Researcher: The target is the phosphoribosylformylglycinamidine synthase subunit PurS from Desulfurococcaceae.

Target sequence: MLYQVEVIISLKKGIRDPEAETIHKHLILRKGFDSIKSVRAGKYLLFSVDTDSPEKALEIVKTMCEKLRIYNPVIHDIEVRLSG

Starting binder: SLEAELERLQAEVDRLAREAEQARRDPDRLERIRDELRAQIRQFLAEHGDRAEAQYQAAQLQEFVDSIEAQIELLRQ

Structure prediction before any mutation:
């Protein structure tokens, strides 16, 4: 069965993200959206996985991302979740 | 091999990330760390830059270079 697995890769919280800062400081705040207090940016990947269960789909994607260095655990956080 | 070089590069990046955290408020030290990271990326691409996998990994490390540069810029305001 095909499962859709979402992956979001972003810089770790303690690592400054100049793209997110540009969006926040130079676009959002300059136009008066002061209630928006922070921005996080990341890469979104959507995987279509043919496997026997949603739990297996998640494990396959987590293992693949680590083994293929899809993200760098020194500088990135990764979120892996089912989509629908 | 590419895999062996990626393992070596990751170890250097891990060390540089710890040093950058220690140097969070030291722009001169951060500049040296940034320059070392840039040199590691250039050397890696000189050896393996014809490989799409290597280009992908270098792009991830460039995100870290850009982050360090942003921190330096903040400190020198």
């Amino acid at each position: 069965m095909l499962y859709q697995v979402e992956v979001i890769i972003s810089l770790k919280k303690g690592i400054r993200d100049p793209e997110a800062e540009t969006i926040h400081k130079h676009l959002i705040l300059r136009k008066g959206f002061d209630s928006i207090k922070s921005v996080r940016a990341g890469k979104y990947l959507l995987f279509s996985v043919d496997t026997d269960s949603p739990e297996k789909a998640l494990e396959i994607v987590k293992t693949m991302c680590e083994k293929l260095r899809i993200y760098n655990p020194v500088i990135h956080d990764i979120e892996v979740r089912l989509s629908g | 091999s590419l895999e062996a070089e990626l393992e070596r590069l990751q170890a250097e990046v891990d060390r540089l990330a710890r040093e950058a955290e220690q140097a969070r408020r030291d722009p001169d030290r951060l500049e040296r760390i940034r320059d070392e990271l840039r040199a590691q990326i250039r050397q890696f691409l000189a050896e393996h830059g014809d490989r799409a996998e290597a280009q992908y990994q270098a792009a991830q490390l460039q995100e870290f270079v850009d982050s360090i540069e942003a921190q330096i810029e903040l400190l020198r305001q």

Modeller: All structures and binding outcomes here are computed, with no experimental measurements behind them.

Researcher: The first trial changes the binder's glutamate 7 to methionine, glutamine 10 to asparagine and glutamine 57 to aspartate. Is that predicted to strengthen or weaken binding?

Modeller: It is predicted to weaken it greatly, so the starting design remains our reference. On binder helix 3, Asp57 forms a salt bridge with the target's Arg69 but gives up glutamine's hydrogen bond to that residue's backbone. The binder's Glu3 loses its own bridge to Arg69, so the acids may be competing. On helix 1, Asn10 keeps the hydrogen bond to target Asn72, and Met7 finds no steady partner.

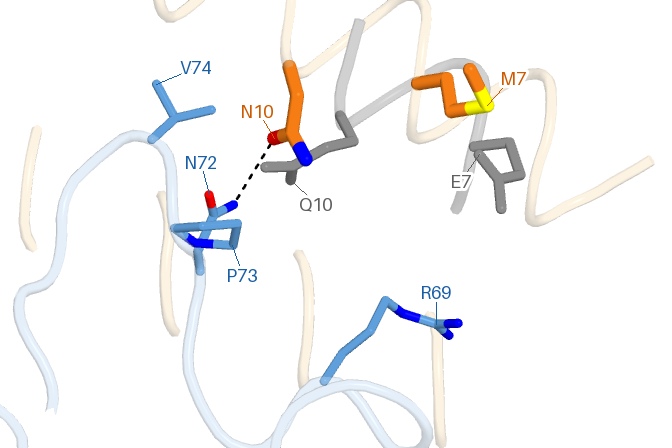
Glutamine 10 to asparagine and glutamate 7 to methionine are shown near target Arg69, Asn72 and Val74, with old side chains gray, new ones orange and target residues blue. In every panel, a dashed line is a polar contact in that particular model; some don't hold up in repeat predictions, and the text doesn't count them.

Researcher: I need a binder at least as good as the reference. Does glutamate 7 to leucine with phenylalanine 64 to leucine clear that bar?

Modeller: No, the prediction falls far short. The binder's Phe64, on helix 3, rests against target Ile15 and Ile75, whereas leucine reaches only Ile75. A large ring probably spans those hydrophobic residues better. Leu7 makes no lasting contact, and the binder's Glu3 again loses its salt bridge, so either substitution could contribute.

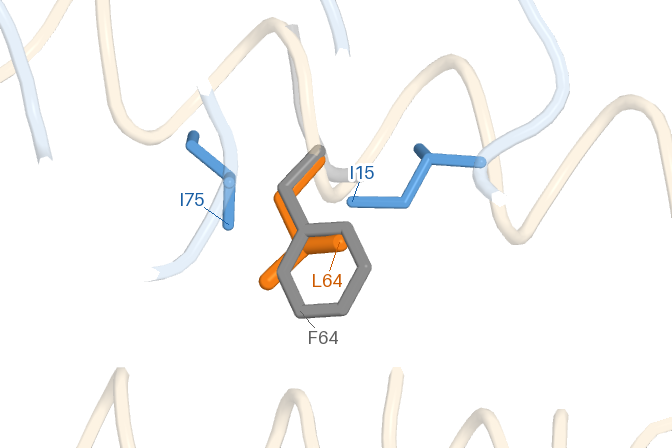
Phenylalanine 64 to leucine is shown with target Ile15 and Ile75.

Researcher: Suppose someone swaps valine 13 to methionine, alanine 17 to tryptophan and glutamate 63 to valine. Is that an upgrade?

Modeller: No, it is a large predicted downgrade, with no reliable binding pose. The binder's Glu63 hydrogen-bonds to His76 on a target strand, which valine's side chain cannot do. The other substitutions add bulk where helix 1 only grazes target Val74. Without a pose, the cause stays open.

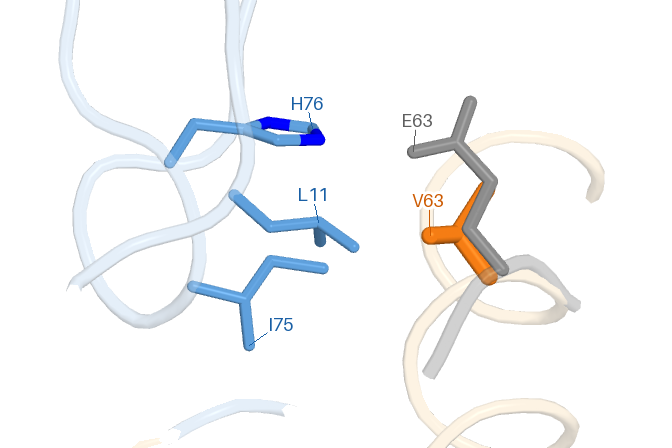
Glutamate 63 to valine is shown with target Leu11, Ile75 and His76.

Researcher: Do glutamate 7 to alanine, glutamine 57 to asparagine and leucine 74 to tyrosine compromise binding?

Modeller: No, predicted binding about matches the reference, which stays unchanged. The binder's Asn57 still lies against target Arg69 but loses the backbone hydrogen bond, so that bond seems dispensable here. Tyr74 leans on target Arg16, which leucine only brushes, and may compensate. Ala7, like the glutamate, hardly meets the target.

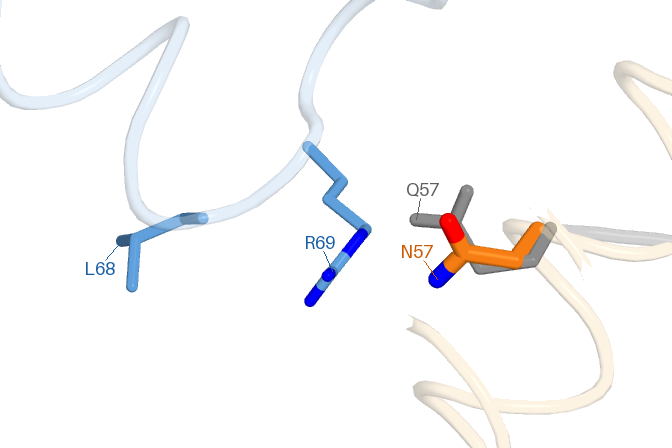
Glutamine 57 to asparagine is shown with target Leu68 and Arg69.

Researcher: Would ordering glutamine 60 to threonine with alanine 70 to glycine give me a better binder?

Modeller: No, a worse one by prediction. The binder's Gln60 hydrogen-bonds to the backbone of target Ile70 and Asn72 and sits against Tyr71 and His76. The shorter threonine keeps only His76. Binder Gly70 largely gives up alanine's contact with target Arg16 and Pro18. Both substitutions shrink the contact surface, and both residues tend to form helices less readily.

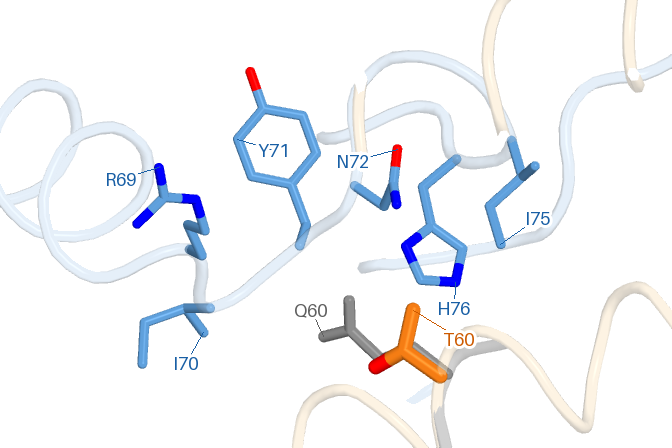
Glutamine 60 to threonine is shown with target Ile70, Tyr71, Asn72 and His76.

Researcher: Are glutamine 57 to methionine and glutamate 63 to leucine expected to strengthen or weaken binding?

Modeller: They are expected to weaken it sharply, and the complex cannot be modelled with confidence. Hydrophobic side chains replace the binder's hydrogen-bond partners for the target's Arg69 backbone and His76. Since the Asn57 variant copes without the former bond, I suspect position 63 more, though nothing isolates it.

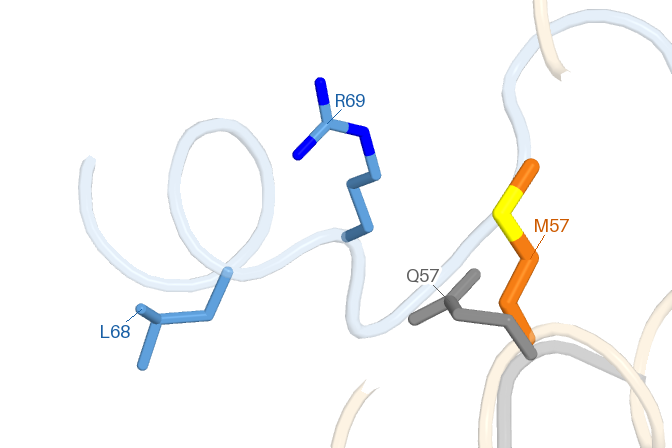
Glutamine 57 to methionine is shown with target Leu68 and Arg69.

Researcher: Does glutamate 63 to lysine with phenylalanine 64 to methionine at least equal the reference?

Modeller: No, it is predicted to fall well below, with no trustworthy pose. Lysine reverses the charge facing target His76, and methionine replaces the flat ring on target Ile15 and Ile75 with a flexible chain. Disturbing these neighboring contacts together may loosen helix 3.

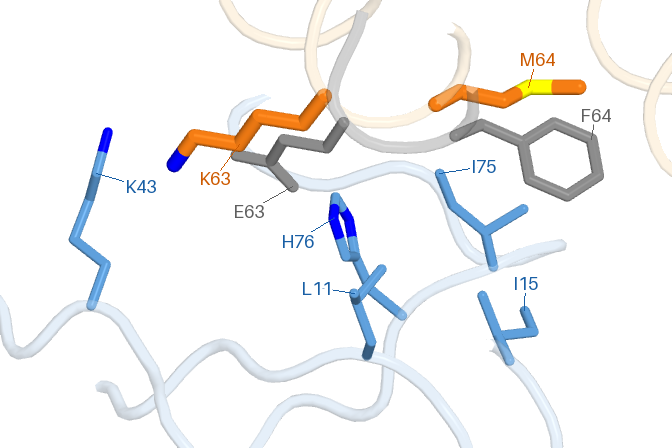
Phenylalanine 64 to methionine and glutamate 63 to lysine are shown with target Ile15, Ile75 and His76.

Researcher: Would glutamine 10 to phenylalanine, tyrosine 56 to phenylalanine and glutamine 71 to leucine be an upgrade?

Modeller: No, a steep predicted downgrade, and the binder's placement is uncertain. In the reference, binder Gln10 hydrogen-bonds to target Asn72, Tyr56 to target Lys43 and the Ile70 backbone, and Gln71 to target Arg16. None of the new side chains can make those bonds, which plausibly help position the helices.

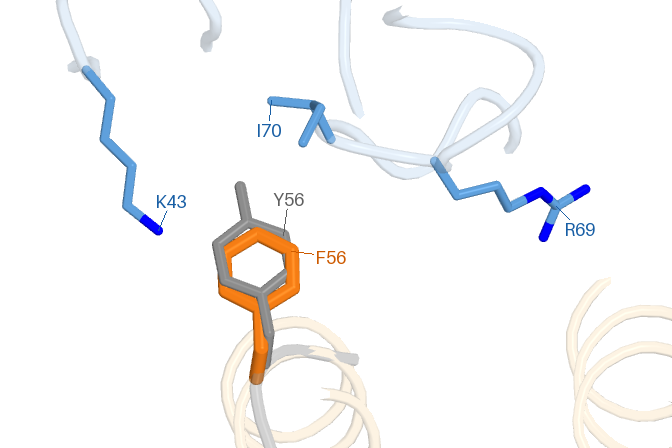
Tyrosine 56 to phenylalanine is shown with target Lys43, Arg69 and Ile70.

Researcher: Do arginine 18 to alanine, leucine 45 to isoleucine and alanine 59 to glutamate compromise binding?

Modeller: Yes, the prediction is worse. These positions, one on each binder helix, have no steady target contact before or after, so direct contacts don't explain it. Elsewhere, binder Asp14 loses contact with target Val74, and binder Ala70 with target Arg16, perhaps because the helices shift.

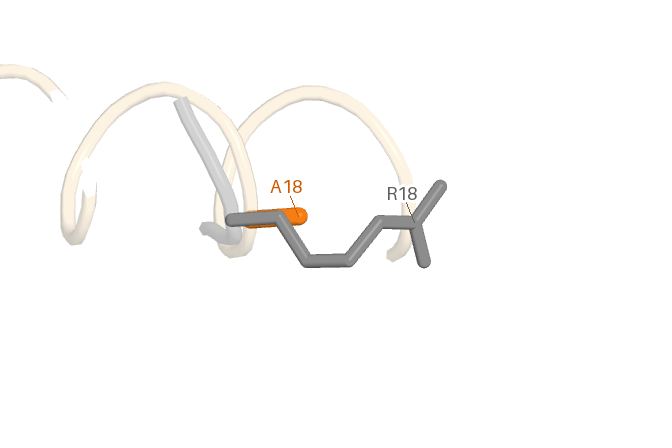
Arginine 18 to alanine is shown, with no target residue near enough to draw.

Researcher: Would ordering glutamine 60 to leucine with glutamine 71 to aspartate get me a better binder?

Modeller: Yes, a better predicted binder, and it becomes the reference. Binder Leu60 gives up the backbone hydrogen bonds but stays against target Tyr71 and His76, where threonine holds only His76. That suggests covering those rings matters more than the bonds. Binder Asp71 turns a hydrogen bond with target Arg16 into a salt bridge, pairing opposite charges. The trial cannot divide the credit between them.

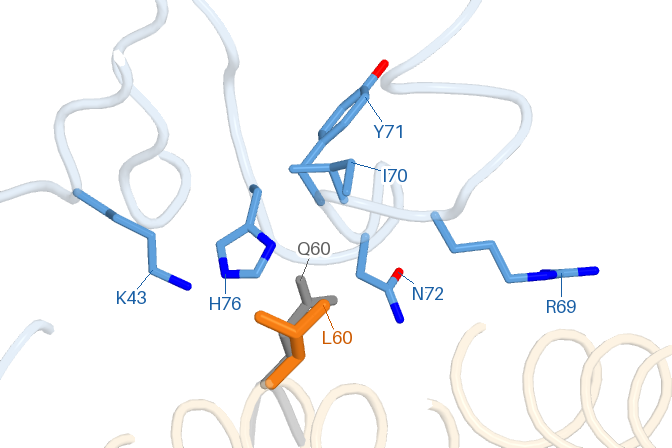
Glutamine 60 to leucine is shown with target Ile70, Tyr71, Asn72 and His76.

Researcher: Against that reference, are glutamate 3 to leucine and valine 13 to alanine predicted to strengthen or weaken binding?

Modeller: They are predicted to weaken it. Binder Leu3 cannot form glutamate's salt bridge with target Arg69 and scarcely reaches it, which is the likeliest cost. Ala13, like valine, only skims target Val74. The binder's Phe64 also slips off target Ile15, so the effect may extend beyond helix 1.

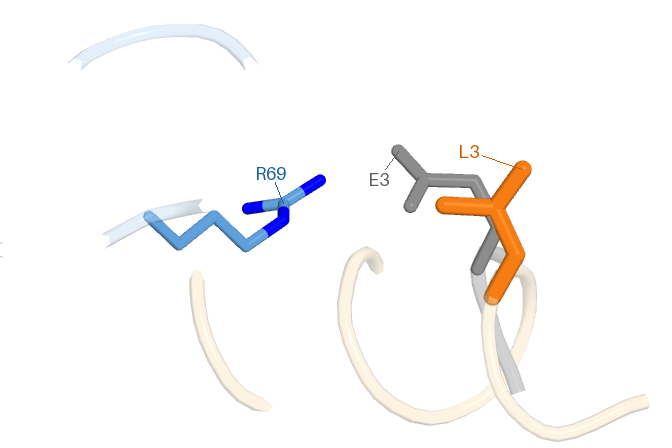
Glutamate 3 to leucine is shown with target Arg69.

Researcher: Does leucine 6 to tryptophan with leucine 61 to asparagine clear the bar the reference sets?

Modeller: No, it misses by a wide margin in the prediction. Binder Trp6 lies against target Arg69 as leucine does, and Asn61 gains a hydrogen bond to target Asn72. However, binder Gln57 stops packing against Arg69, and Phe64 leaves target Ile15. The bulky ring, or the loss of a leucine that may brace the helices, could distort the fit.

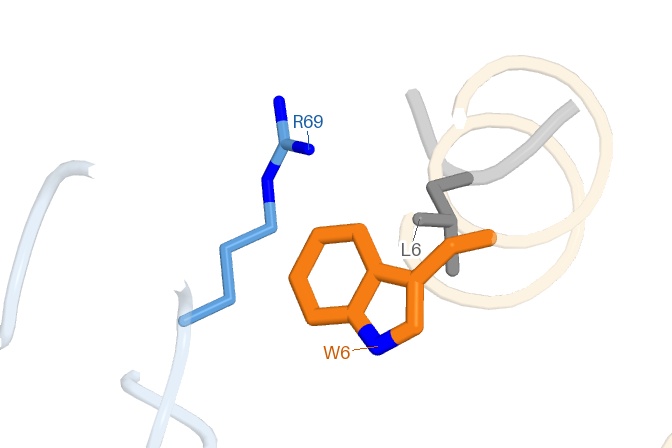
Leucine 6 to tryptophan is shown with target Arg69.

Researcher: Suppose we swap glutamate 63 to tyrosine, phenylalanine 64 to valine and aspartate 71 to glutamine. Is that an upgrade?

Modeller: No, a major predicted downgrade, with no dependable pose. Binder Gln71 forfeits the charge pairing with target Arg16, but the starting design docks well with glutamine there. The others are likelier causes: tyrosine is bulky beside target His76, and valine is probably too short to span target Ile15 and Ile75.

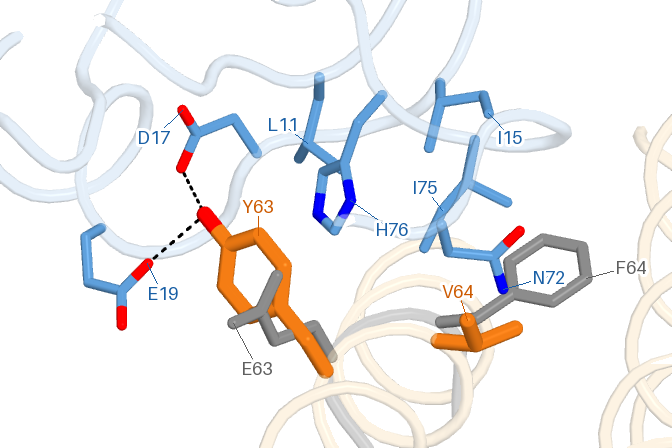
Glutamate 63 to tyrosine and phenylalanine 64 to valine are shown with target Ile15, Ile75 and His76.

Researcher: Do glutamate 7 to aspartate, phenylalanine 64 to arginine and serine 67 to threonine compromise binding?

Modeller: Yes, severely in the prediction, and no convincing pose emerges. Binder Arg64 would bring a charge to the target's hydrophobic isoleucines. Ser67 hydrogen-bonds to the backbone of target Arg16, and threonine's extra methyl might crowd that close approach. Binder position 7 is peripheral and seems less likely to matter.

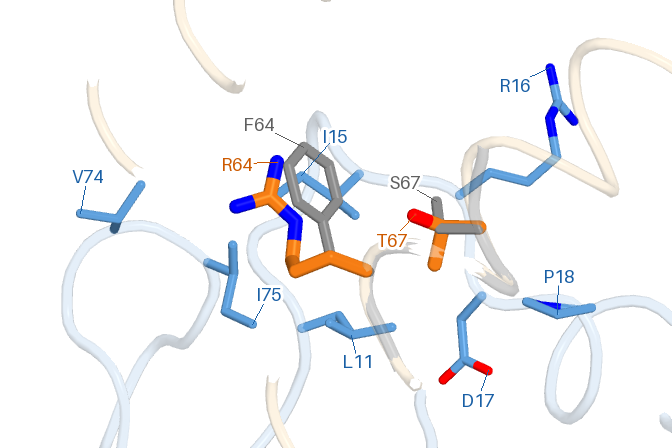
Serine 67 to threonine and phenylalanine 64 to arginine are overlaid on the earlier design's pose, near target Ile15, Arg16 and Ile75.

Researcher: Would ordering glutamine 10 to lysine with tyrosine 56 to phenylalanine give me something better?

Modeller: No, something predicted to be much worse, with no well-defined placement. Binder Phe56 lacks the hydroxyl that bonds to target Lys43 and the Ile70 backbone. Lys10 replaces the partner of target Asn72 and puts a positive charge near target Arg69. Both Phe56 variants lose the pose, but both also alter Gln10, so the hydroxyl's importance remains an inference.

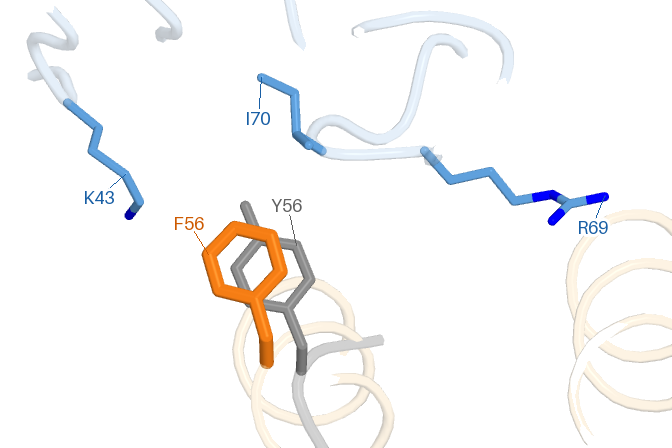
Tyrosine 56 to phenylalanine is shown with target Lys43, Arg69 and Ile70.

Researcher: Should alanine 20 to serine with glutamate 63 to arginine strengthen or weaken binding?

Modeller: It is predicted to weaken it considerably. Binder Arg63 forms a salt bridge with target Asp17 in place of the hydrogen bond to His76, and binder Tyr56 loses its bond to target Lys43. Position 20 has no steady contact either way. A new salt bridge apparently need not repay the contacts it displaces.

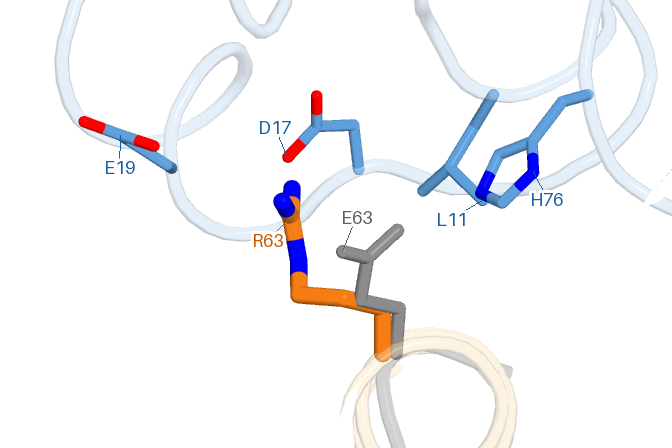
Glutamate 63 to arginine is shown with target Asp17, Glu19 and His76.

Researcher: Is aspartate 66 to glutamate with serine 67 to glutamate at least as good as the reference?

Modeller: No, it is predicted to be far worse, and the docking is unresolved. Binder Asp66 only grazes target Pro18, but Ser67 sits close to the target's Arg16 backbone. Glutamate is longer and lacks serine's hydroxyl. Together with the threonine variant, this hints that space is tight, though neither changes Ser67 alone.

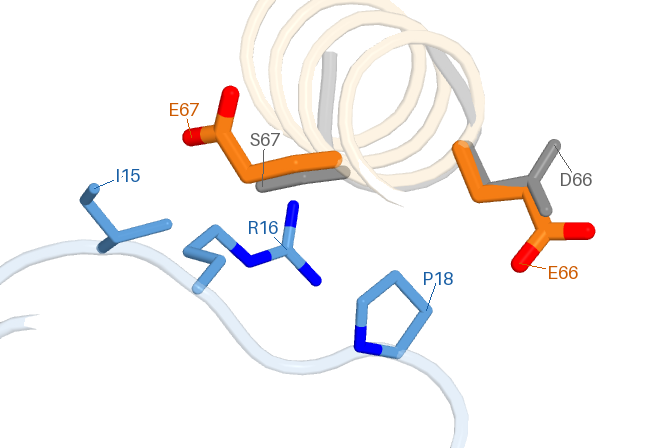
Serine 67 to glutamate and aspartate 66 to glutamate are shown with target Ile15, Arg16 and Pro18.

Researcher: Would glutamine 10 to tyrosine with phenylalanine 64 to tyrosine be an upgrade?

Modeller: No, a predicted downgrade. Binder Tyr10 rests on target Arg69 and Asn72 but loses the hydrogen bond to Asn72. Tyr64 still covers target Ile15 and Ile75, consistent with a ring suiting that site. The cost may come from the lost bond or from a hydroxyl in hydrophobic surroundings.

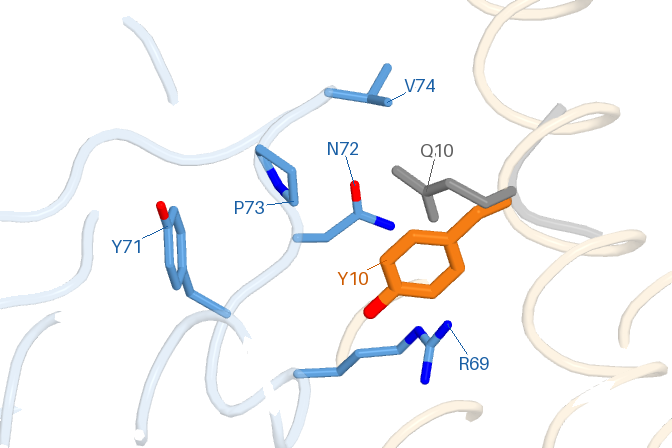
Glutamine 10 to tyrosine is shown with target Arg69, Asn72 and Val74.

Researcher: Do aspartate 14 to tyrosine, glutamate 63 to glutamine and alanine 70 to tyrosine compromise binding?

Modeller: No, they are a predicted improvement, and this becomes the reference. Binder Tyr14 offers target Val74 a ring in place of a charge, probably a better match. Gln63 keeps the hydrogen bond to target His76, suggesting that shape and polarity matter there more than negative charge. Tyr70 retains target Arg16 and Pro18 and extends to Glu21 on a target helix. Binder Asp71 no longer packs against Arg16 but keeps its salt bridge. No single substitution can claim the gain.

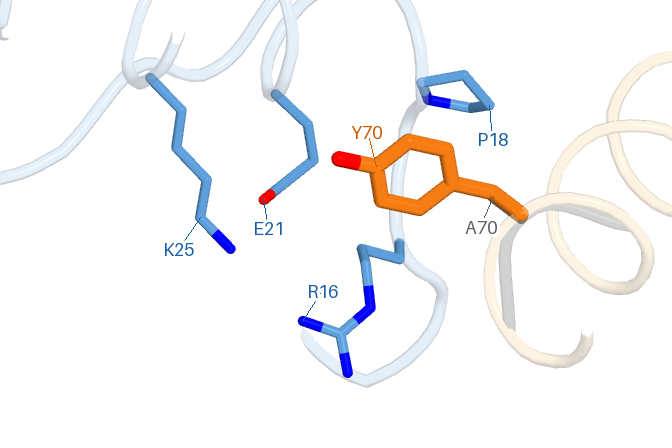
Alanine 70 to tyrosine is shown with target Arg16, Pro18, Glu21 and Lys25.

Researcher: Which design is best overall?

Modeller: That one, which has a confidently modelled interface and is predicted to bind better than the start. It carries aspartate 14 to tyrosine, glutamine 60 to leucine, glutamate 63 to glutamine, alanine 70 to tyrosine and glutamine 71 to aspartate.

Final binder: SLEAELERLQAEVYRLAREAEQARRDPDRLERIRDELRAQIRQFLAEHGDRAEAQYQAALLQQFVDSIEYDIELLRQ

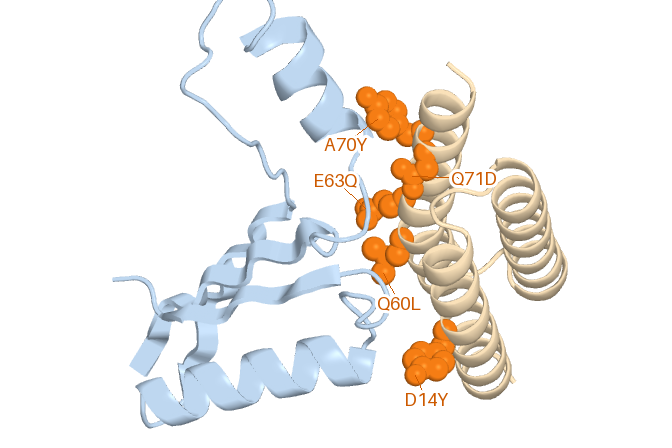
The final complex shows the target in pale blue and the binder in pale orange, with side chains that differ from the start as orange spheres.

Researcher: What does this target want from a binder?

Modeller: The predictions favor a helix 3 that combines hydrophobic cover with well-placed polar groups. That means binder Phe64 across target Ile15 and Ile75, Leu60 against target Tyr71 and His76, and glutamine or glutamate at 63 bonding to His76. Binder Tyr56 and the small Ser67 supply hydroxyls to the target's backbone, while Tyr70 and Asp71 meet target Arg16 with a ring and an opposite charge.

On helix 1, they favor Glu3 and Leu6 at target Arg69, Gln10 bonding to target Asn72, and Tyr14 against target Val74. Binder Gln57 also holds Arg69, though asparagine appears tolerable.

They disfavor hydrophobic, bulky or positive side chains at binder position 63, replacing Phe64, enlarging Ser67, and stripping the polar groups from positions 3, 10 and 56. Since every trial combines substitutions, each of these preferences is inferred from the overall pattern.